# Editing a nanobody against peptidyl-prolyl cis-trans isomerase

The target is peptidyl-prolyl cis-trans isomerase.

Target sequence: MTITENSAVSFHYRLTDDQGQEIDSSAGQDPLAYLHGAGNIIPGLEKALEGKSAGDQMIVEVSAEEGYGPVQAELIQEVPRSSFQGVESIEVGMQFEAQTGQGGAVPVTVTLVTDETVTVDGNHPLAGKDLNFDVTIADVREATAEELEHGHIHGPGGHNH

Starting nanobody: QVQLQESGGGLVQAGGSLRLSCTTSGFDISLYPLSWFRQAPGEEREFVGAIRSYPPRTDYADSVEGRFTISRDNAKNTFYLQMNSLKTEDTAVYYCARSHHTMLYVGTEESYNVWGQGTQVTVSS

The two are predicted to dock like this:
């Protein structure tokens, strides 16, 4: 069976950046499971898996555009340190919610702290990065009617919790 | 190995506040969707809130929205739940959980494969 729209797919992967540094892998874990054609995974990877079969192995290069997108400069902001009243200390790597202009909230990460300002960044940590995947297809089946209705895979694309 | 450990639970009066911590090890906390769940005696486990990896967003159950806030400190590998304006119905064991799927996953559905042991929160009237 080949991977097409409405396939339930599972795969193992090793993800590295353009310097060859490992960012993540499925090693020692169940394979990642997704519903093909539903946008469940990043677009560049979904595209590359089309037409593949269980047991296939491949290297997939995903540009930032087809991965987590470019860095959006408007999501990086300097704010006054006084905006963080009630926080004992502010350190690089802390993540808070920021209110958007439309009343929603998004997570932002502190990237720089000075005496007067704090720089926060709302981008995904991998925004702007070109990514390399070493993929092995573990299983390909037709999705069930329930999986198609919900738009995602149920059950053991991993194990039950 | 991947591990999660909750702390910070306790007894608090209604209207009060608590901050729960989930200390993690064995993975990059910034890259995984992380969630809080709770379970009251005789009830099914209930979703409380999550930080999702892509698109980056925070989601909350209707019952806690506006009262609870999720944050994390990536340098300390720690995930937090700030609980304000507590009500007696918030009494439960609170669990943190890590998604089975990594940052590759896009959308709102999550499968959780690593859980902490839980921390008891009791809200008295």
């Amino acid at each position: 069976m080949t991977i097409t729209e409405n396939s339930a797919v599972s795969f193992h992967y090793r993800l590295t950046d353009d310097q060859g540094q490992e960012i993540d892998s499925s090693a020692g874990q169940d394979p990642l499971a997704y519903l093909h054609g539903a946008g469940n995974i990043i677009p560049g990877l979904e595209k590359a898996l089309e037409g593949k079969s269980a047991g296939d192995q491949m290297i997939v290069e995903v540009s930032a555009e087809e991965g987590y997108g470019p860095v959006q400069a408007e999501l990086i902001q300097e704010v006054p340190r006084s905006s963080f009243q009630g926080v004992e200390s502010i350190e690089v790597g802390m993540q808070f919610e920021a209110q958007t202009g439309q009343g929603g909230a998004v997570p932002v990460t502190v990237t720089l702290v000075t005496d007067e300002t704090v720089t926060v960044d709302g981008n995904h940590p991998l925004a702007g990065k070109d990514l390399n995947f070493d993929v092995t297809i573990a299983d390909v089946r037709e999705a069930t009617a329930e999986e198609l209705e919900h738009g995602h895979i149920h059950g053991p694309g991993g194990h039950n919790h | 190995q991947v591990q999660l450990q909750e702390s910070g639970g306790g007894l608090v009066q209604a209207g009060g506040s608590l901050r729960l911590s989930c200390t993690t090890s064995g993975f990059d906390i910034s890259l995984y969707p992380l969630s809080w769940f709770r379970q009251a005696p005789g009830e099914e486990r209930e979703f409380v809130g999550a930080i999702r990896s892509y698109p980056p967003r925070t989601d909350y159950a209707d019952s806690v929205e506006g009262r609870f806030t999720i944050s994390r400190d990536n340098a300390k590998n720690t995930f937090y739940l700030q609980m304000n304006s507590l009500k007696t119905e918030d009494t439960a064991v609170y669990y943190c959980a890590r998604s089975h799927h990594t940052m590759l996953y896009v959308g709102t559905e999550e499968s959780y494969n690593v859980w902490g042991q839980g921390t008891q929160v009791t809200v008295s009237s």

The structures are computed, so every effect on binding is a prediction, not a measurement.

## S53T and R57W

What do S53T and R57W do in the binder's CDR2? Predicted affinity is much lower. S53 only grazes target H124, and R57 target P107, yet the variant cannot be placed reliably on the target. Added bulk may crowd the loop, though such light contacts explain little. The starting nanobody remains the working design.

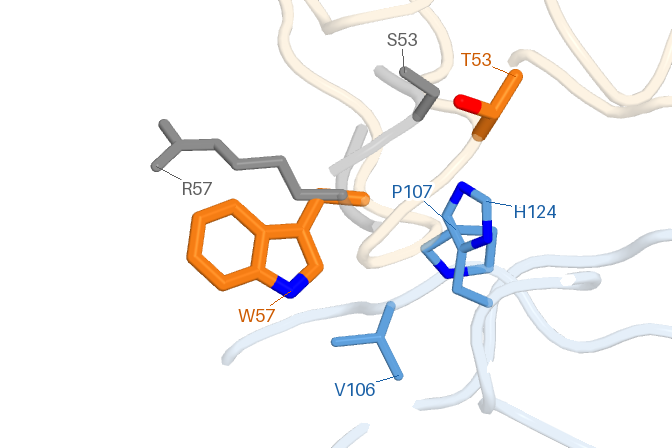
R57W and S53T overlaid on the earlier pose, with old side chains gray, new ones orange, and target V106, P107 and H124 blue. Each close-up shows one of several predicted models, with close polar atoms joined by dashes; the text follows the consensus of the predictions, so the two can differ.

## L31I and R57M

How does L31I in CDR1 fare with R57M? The variant is a far poorer predicted binder, with no dependable placement. L31 rests against target P125 and L126, and isoleucine, branching nearer the backbone, may fit that hydrophobic patch badly. Losing R57, as in the previous variant, could also be responsible.

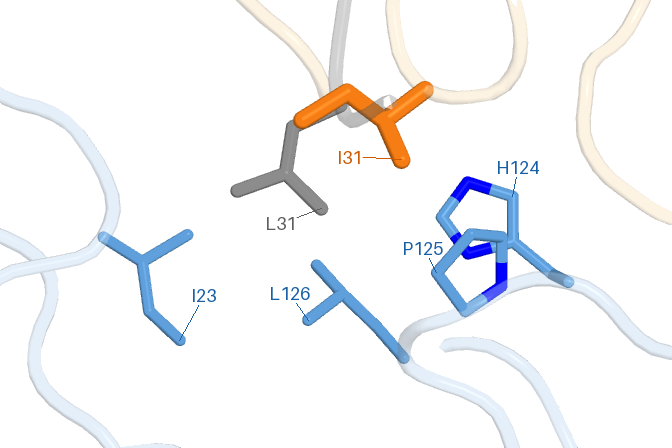
L31I beside target I23, H124, P125 and L126.

## R57K and V106P

What follows from R57K together with V106P in CDR3? The predicted effect is negative, and the binding position becomes uncertain. Binder V106 lies against target N40, I41 and I42, making a backbone hydrogen bond with N40. Proline lacks an amide hydrogen and restricts the backbone, so it could disrupt that pairing. Lysine preserves the charge at 57, but may still contribute.

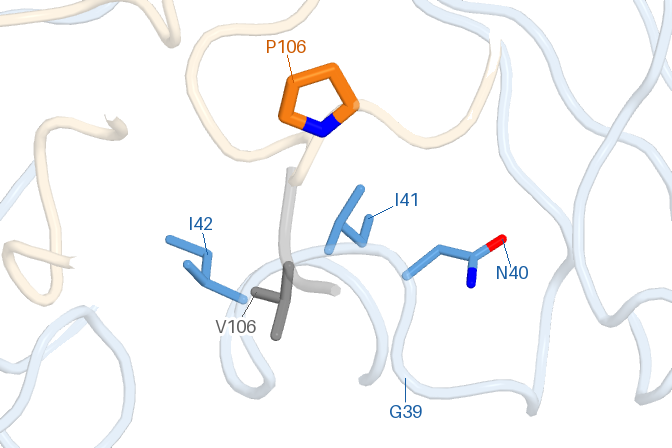
V106P overlaid on the earlier pose, with target G39, N40, I41 and I42.

## S30W and M103R

What if S30W in CDR1 accompanies M103R in CDR3? A large predicted loss follows, without a convincing arrangement of the complex. S30 merely brushes target P125, whereas M103 nestles among target L15, D24, Y68, H124 and L126. Burying arginine's charge there is plausibly costly even with an aspartate nearby, and tryptophan may add crowding.

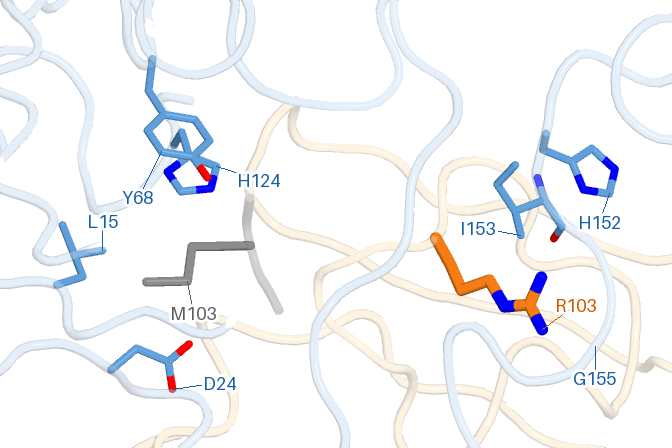
M103R overlaid on the earlier pose, near target L15, D24, Y68 and H124.

## L31Y and E109Q

Do L31Y in CDR1 and E109Q in CDR3 shift the prediction? Predicted affinity is essentially unchanged, so neither is kept. Y31 retains target P125 and L126 and adds I23, while Q109 retains target H152 and adds N40. Elsewhere, some hydrogen bonds form and others disappear, including that from binder R98 to target Q29, so the changes may cancel.

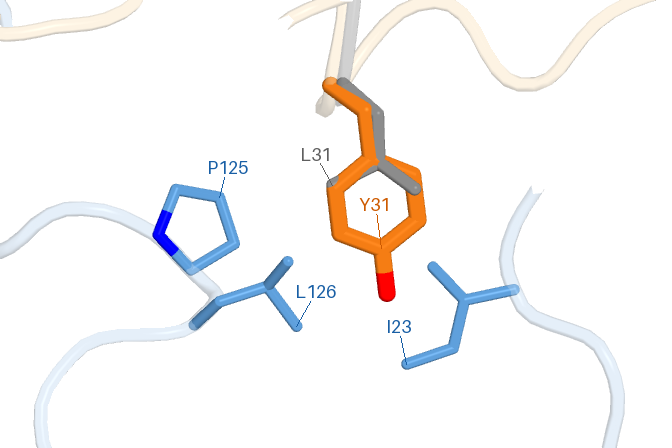
L31Y with target I23, P125 and L126.

## T58K and E109Y

How do T58K in CDR2 and E109Y affect the design? The pair is predicted to be very harmful, leaving no trustworthy bound position. T58 originally touches target E97, and E109 target H152. Lysine might seem a natural partner for that glutamate, but opposite charges do not guarantee a fit. Either its length or tyrosine's bulk could be the obstacle.

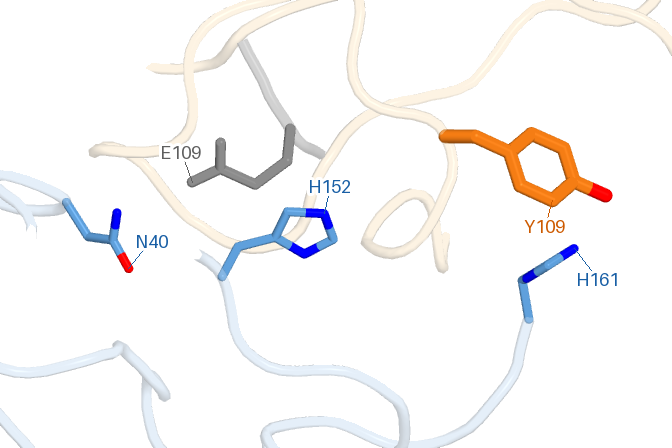
E109Y overlaid on the earlier pose, with target N40, H152 and H161.

## Y54N and H101F

What comes of Y54N in CDR2 with H101F in CDR3? Predicted affinity is far lower, and the new contacts are too uncertain to read. Y54 leans on target Y68 and H124, and H101 on target L32. Small, polar asparagine probably cannot replace the packing of a tyrosine ring, although this variant does not separate the edits.

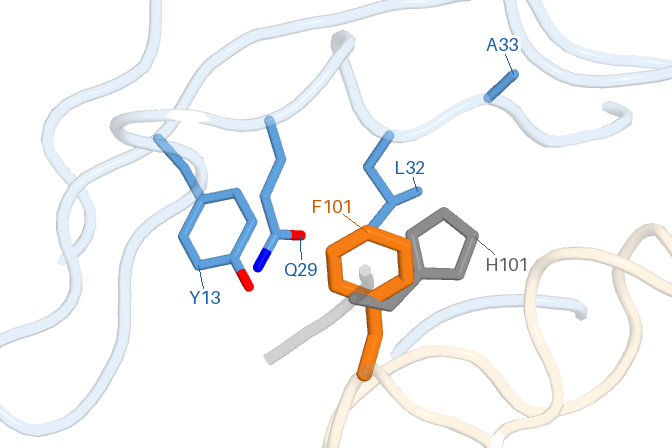
H101F near target Y13, Q29, L32 and A33.

## Y54R and T58I

What happens when CDR2 takes Y54R and T58I? The variant is a better predicted binder and becomes the working design. R54 keeps tyrosine's contact with target Y68, gives up H124, and hydrogen-bonds to the backbone of target G67. Where T58 met only target E97, I58 also reaches A105, V106 and P107 and pairs its backbone with that of A105.

Isoleucine's hydrocarbon appears to suit this nonpolar strand, while arginine offers both a long stem and hydrogen-bond donors. Either could outweigh the packing lost by binder P56 and Y60.

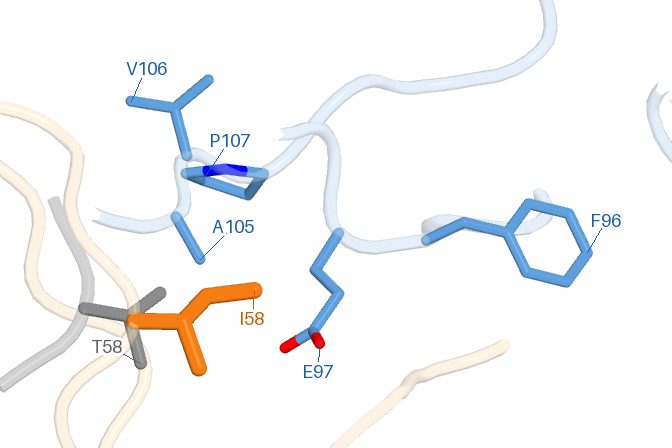
T58I with target E97, A105, V106 and P107.

## S53K and E109D

Where do S53K and E109D take the design? They bring a predicted loss. S53 and E109 lightly touch target H124 and H152, respectively, and neither replacement holds a lasting contact. Lysine may be too long and aspartate too short, but these faint contacts are a weak explanation.

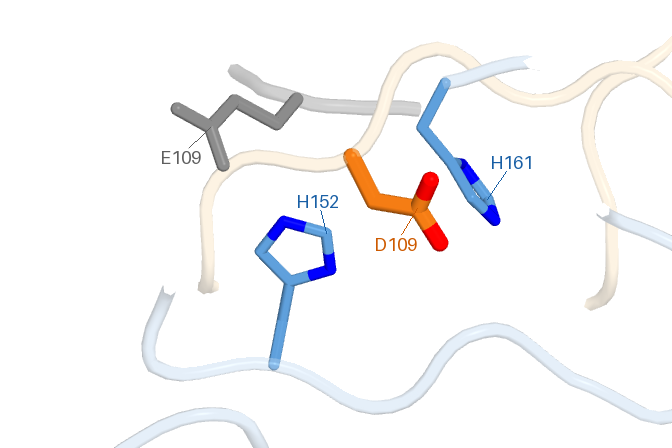
E109D with target H152 and H161.

## S30Y and Y32S

How does CDR1 respond to S30Y and Y32S? The predicted effect is strongly negative, with no reliable fit to the target. Binder Y32 both touches and hydrogen-bonds to target D24. Serine keeps a hydroxyl but probably lacks the reach, while a ring at 30 may crowd the spot where serine skims target P125.

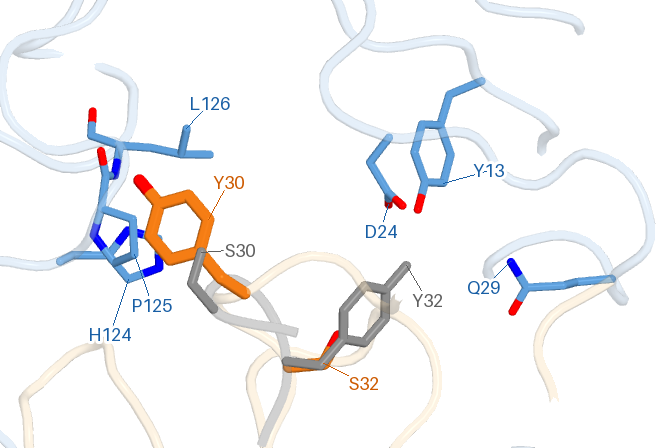
S30Y and Y32S overlaid on the earlier pose, near target D24, H124 and P125.

## H101F and N113Y

What does H101F do alongside N113Y in CDR3? Predicted affinity is higher, and both edits enter the working design. H101 touched target L32, and F101 extends this to target Y13 and F133, a hydrophobic group suited to a phenyl ring. Binder L104 meanwhile loses target L32 and its bond to Y68.

Position 113 has no persistent target contact before or after, though an indirect contribution is possible. The result also casts suspicion on Y54N in the earlier pairing with H101F.

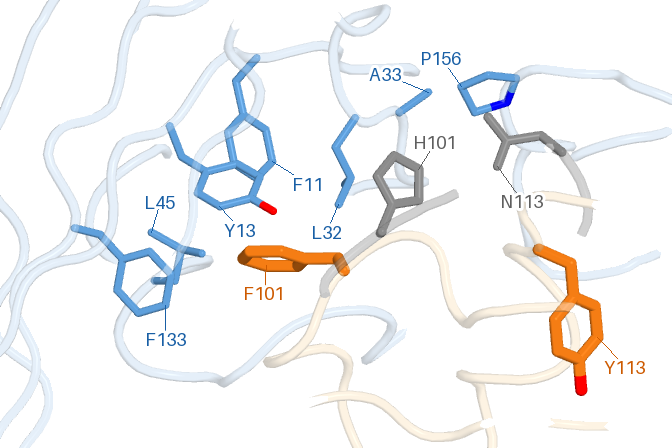
H101F and N113Y with target F11, Y13, L32 and F133.

## R54Y and I58L

What results from restoring tyrosine through R54Y while making I58L? The predicted loss is large. Y54 still meets target Y68 but lacks arginine's hydrogen bond to target G67. L58 preserves all of isoleucine's contacts, including the backbone pairing. This points toward arginine's importance, although leucine's different shape could also matter.

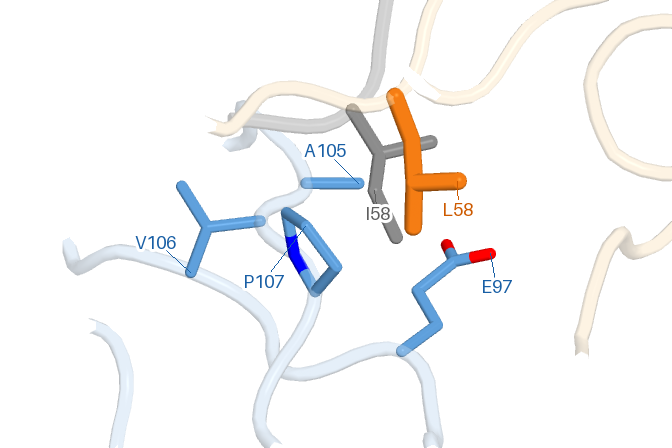
I58L against target E97, A105, V106 and P107.

## Y112L and Y113I

How do Y112L and Y113I play out at the end of CDR3? They make a much poorer predicted binder whose placement is unresolved. Y112 lies against target I153 and G155 and hydrogen-bonds to the I153 backbone, which a leucine side chain cannot do. Y113 has no stable target partner, so any cost there is probably indirect.

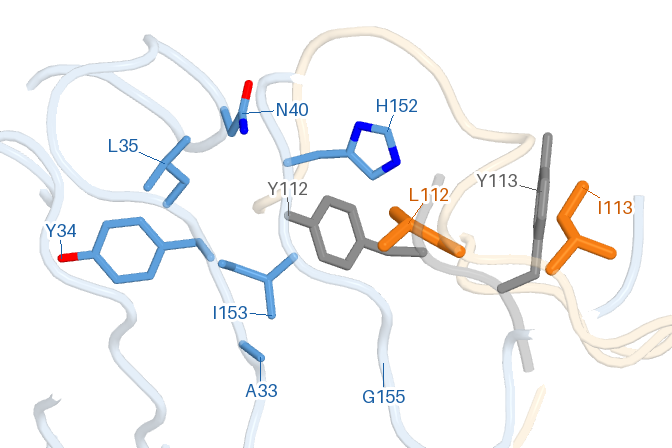
Y112L and Y113I near target A33, H152, I153 and G155.

## S30G and T102N

What is the effect of S30G in CDR1 with T102N in CDR3? Predicted affinity is much lower. T102 only grazed target Y68, whereas N102 hydrogen-bonds to target Y13 and D24. G30 still brushes target P125, and binder H100 loses target L32. These contacts do not account for so large a drop. Glycine may loosen CDR1, or the new bonds may not repay stripping water from asparagine.

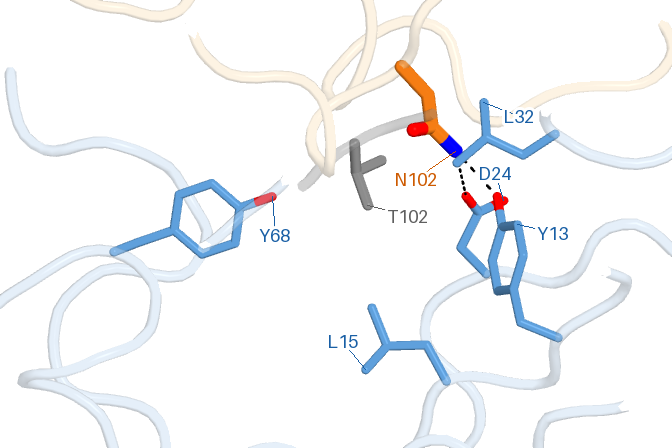
T102N among target Y13, L15, D24 and Y68.

## H100K, F101H and Y105N

What do H100K, F101H and Y105N do together in CDR3? They yield a predicted gain and are carried into the working design. K100 gives up histidine's packing against target L32 and just brushes Q29. H101 loses target F133 but keeps Y13 and L32, adding a hydrogen bond to Y13 that a phenyl ring cannot make. N105 retains contact with target N40 and adds a backbone pairing with it.

The nanobody also shifts. Binder S53 now hydrogen-bonds to target H124, R54 meets target I42 but loses its G67 bond, and M103 leaves target Y68. The benefit may come from this rearrangement as a whole.

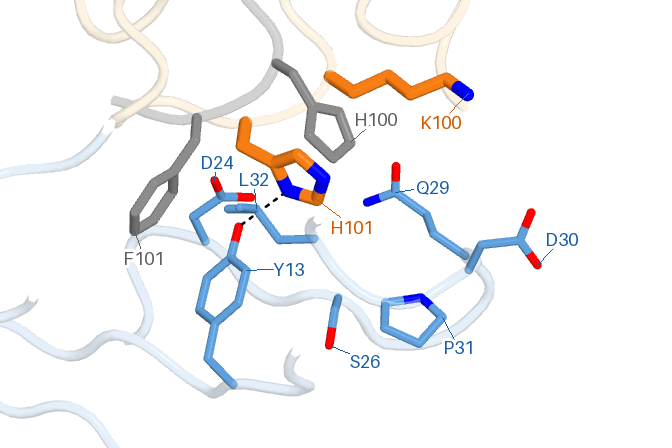
F101H and H100K with target Y13, Q29 and L32.

## S53T and K100H

How does S53T fare with a return to histidine through K100H? The combination is predicted to be very harmful. H100 regains target L32 and bonds to the backbone of target P31, but T53 loses serine's hydrogen bond to target H124. Binder T102 and Y112 also lose bonds, to target D24 and I153. Both variants containing S53T do badly, suggesting little room for its extra methyl group, though neither tests it alone.

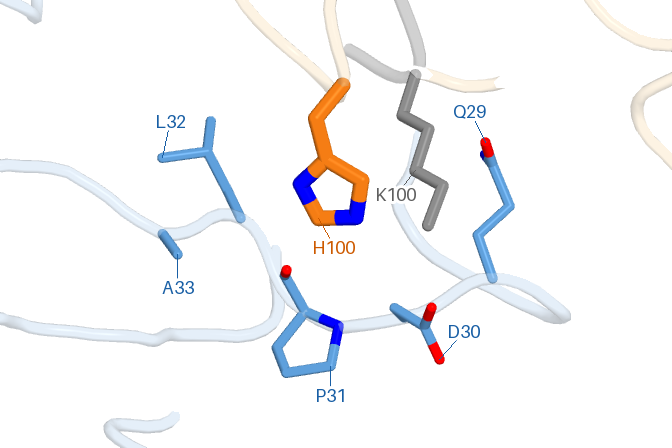
K100H beside target Q29, P31 and L32.

## L104I, S111I and Y112K

What follows when CDR3 takes L104I, S111I and Y112K? The predicted effect is strongly negative, and no credible bound arrangement emerges. L104 touches target L32, S111 bonds to the backbone of target G155, and Y112 to those of target A33 and I153 while resting against H152 and I153. Removing both hydroxyls and the ring plausibly undoes this anchor, and altered branching at 104 may add to the cost.

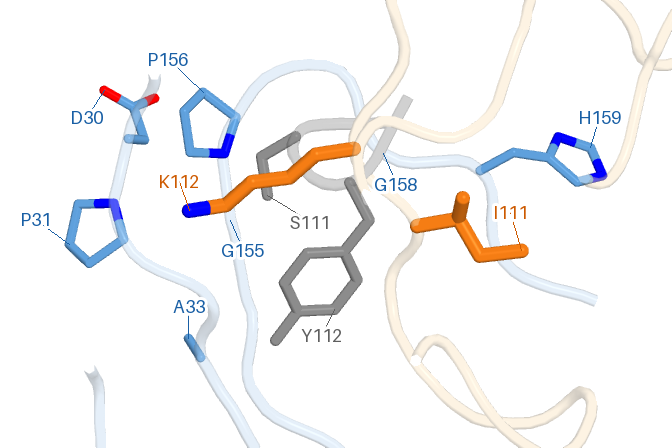
Y112K and S111I near target A33, G155 and P156.

## The resulting design and what the target wants

The best design overall comes from the H100K, F101H and Y105N variant, and is a far better predicted binder than the start. It carries Y54R, T58I, H100K, Y105N and N113Y, with position 101 back at histidine.

Final nanobody: QVQLQESGGGLVQAGGSLRLSCTTSGFDISLYPLSWFRQAPGEEREFVGAIRSRPPRIDYADSVEGRFTISRDNAKNTFYLQMNSLKTEDTAVYYCARSKHTMLNVGTEESYYVWGQGTQVTVSS

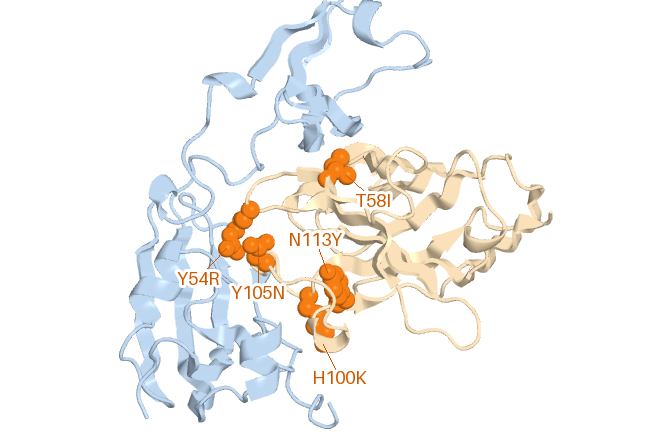
The whole final complex, with the target pale blue, the binder pale orange, and side chains that differ from the start as orange spheres.

In CDR3, the predictions favor a hydrophobic center ringed by hydrogen bonds. Flexible, nonpolar M103 now sits among target Y13, L32, I41, L45 and F133. Around it, the polar ring of H101 bonds to target Y13, T102 to target D24, and the N105 backbone to target N40. Hydroxyl-bearing S111 and Y112 hold the target's backbone.

In CDR2, they favor a small serine at 53 beside target H124, a long hydrogen-bond donor at 54, where arginine now reaches the backbone of target G39 and I41, and isoleucine at 58 against target V106 and P107. CDR1 supplies nonpolar L31 for target P125 and L126, and Y32 for target D24. Framework R72 and N74 pair with the backbone of target Q95 and G93.

The predictions disfavor variants with charge at binder positions 58 or 103, proline at 106, large rings at 30, or replacements for R57, Y32 or Y112. Because every edit comes with others, these are inferences about combinations, and extra contacts alone do not ensure higher predicted affinity.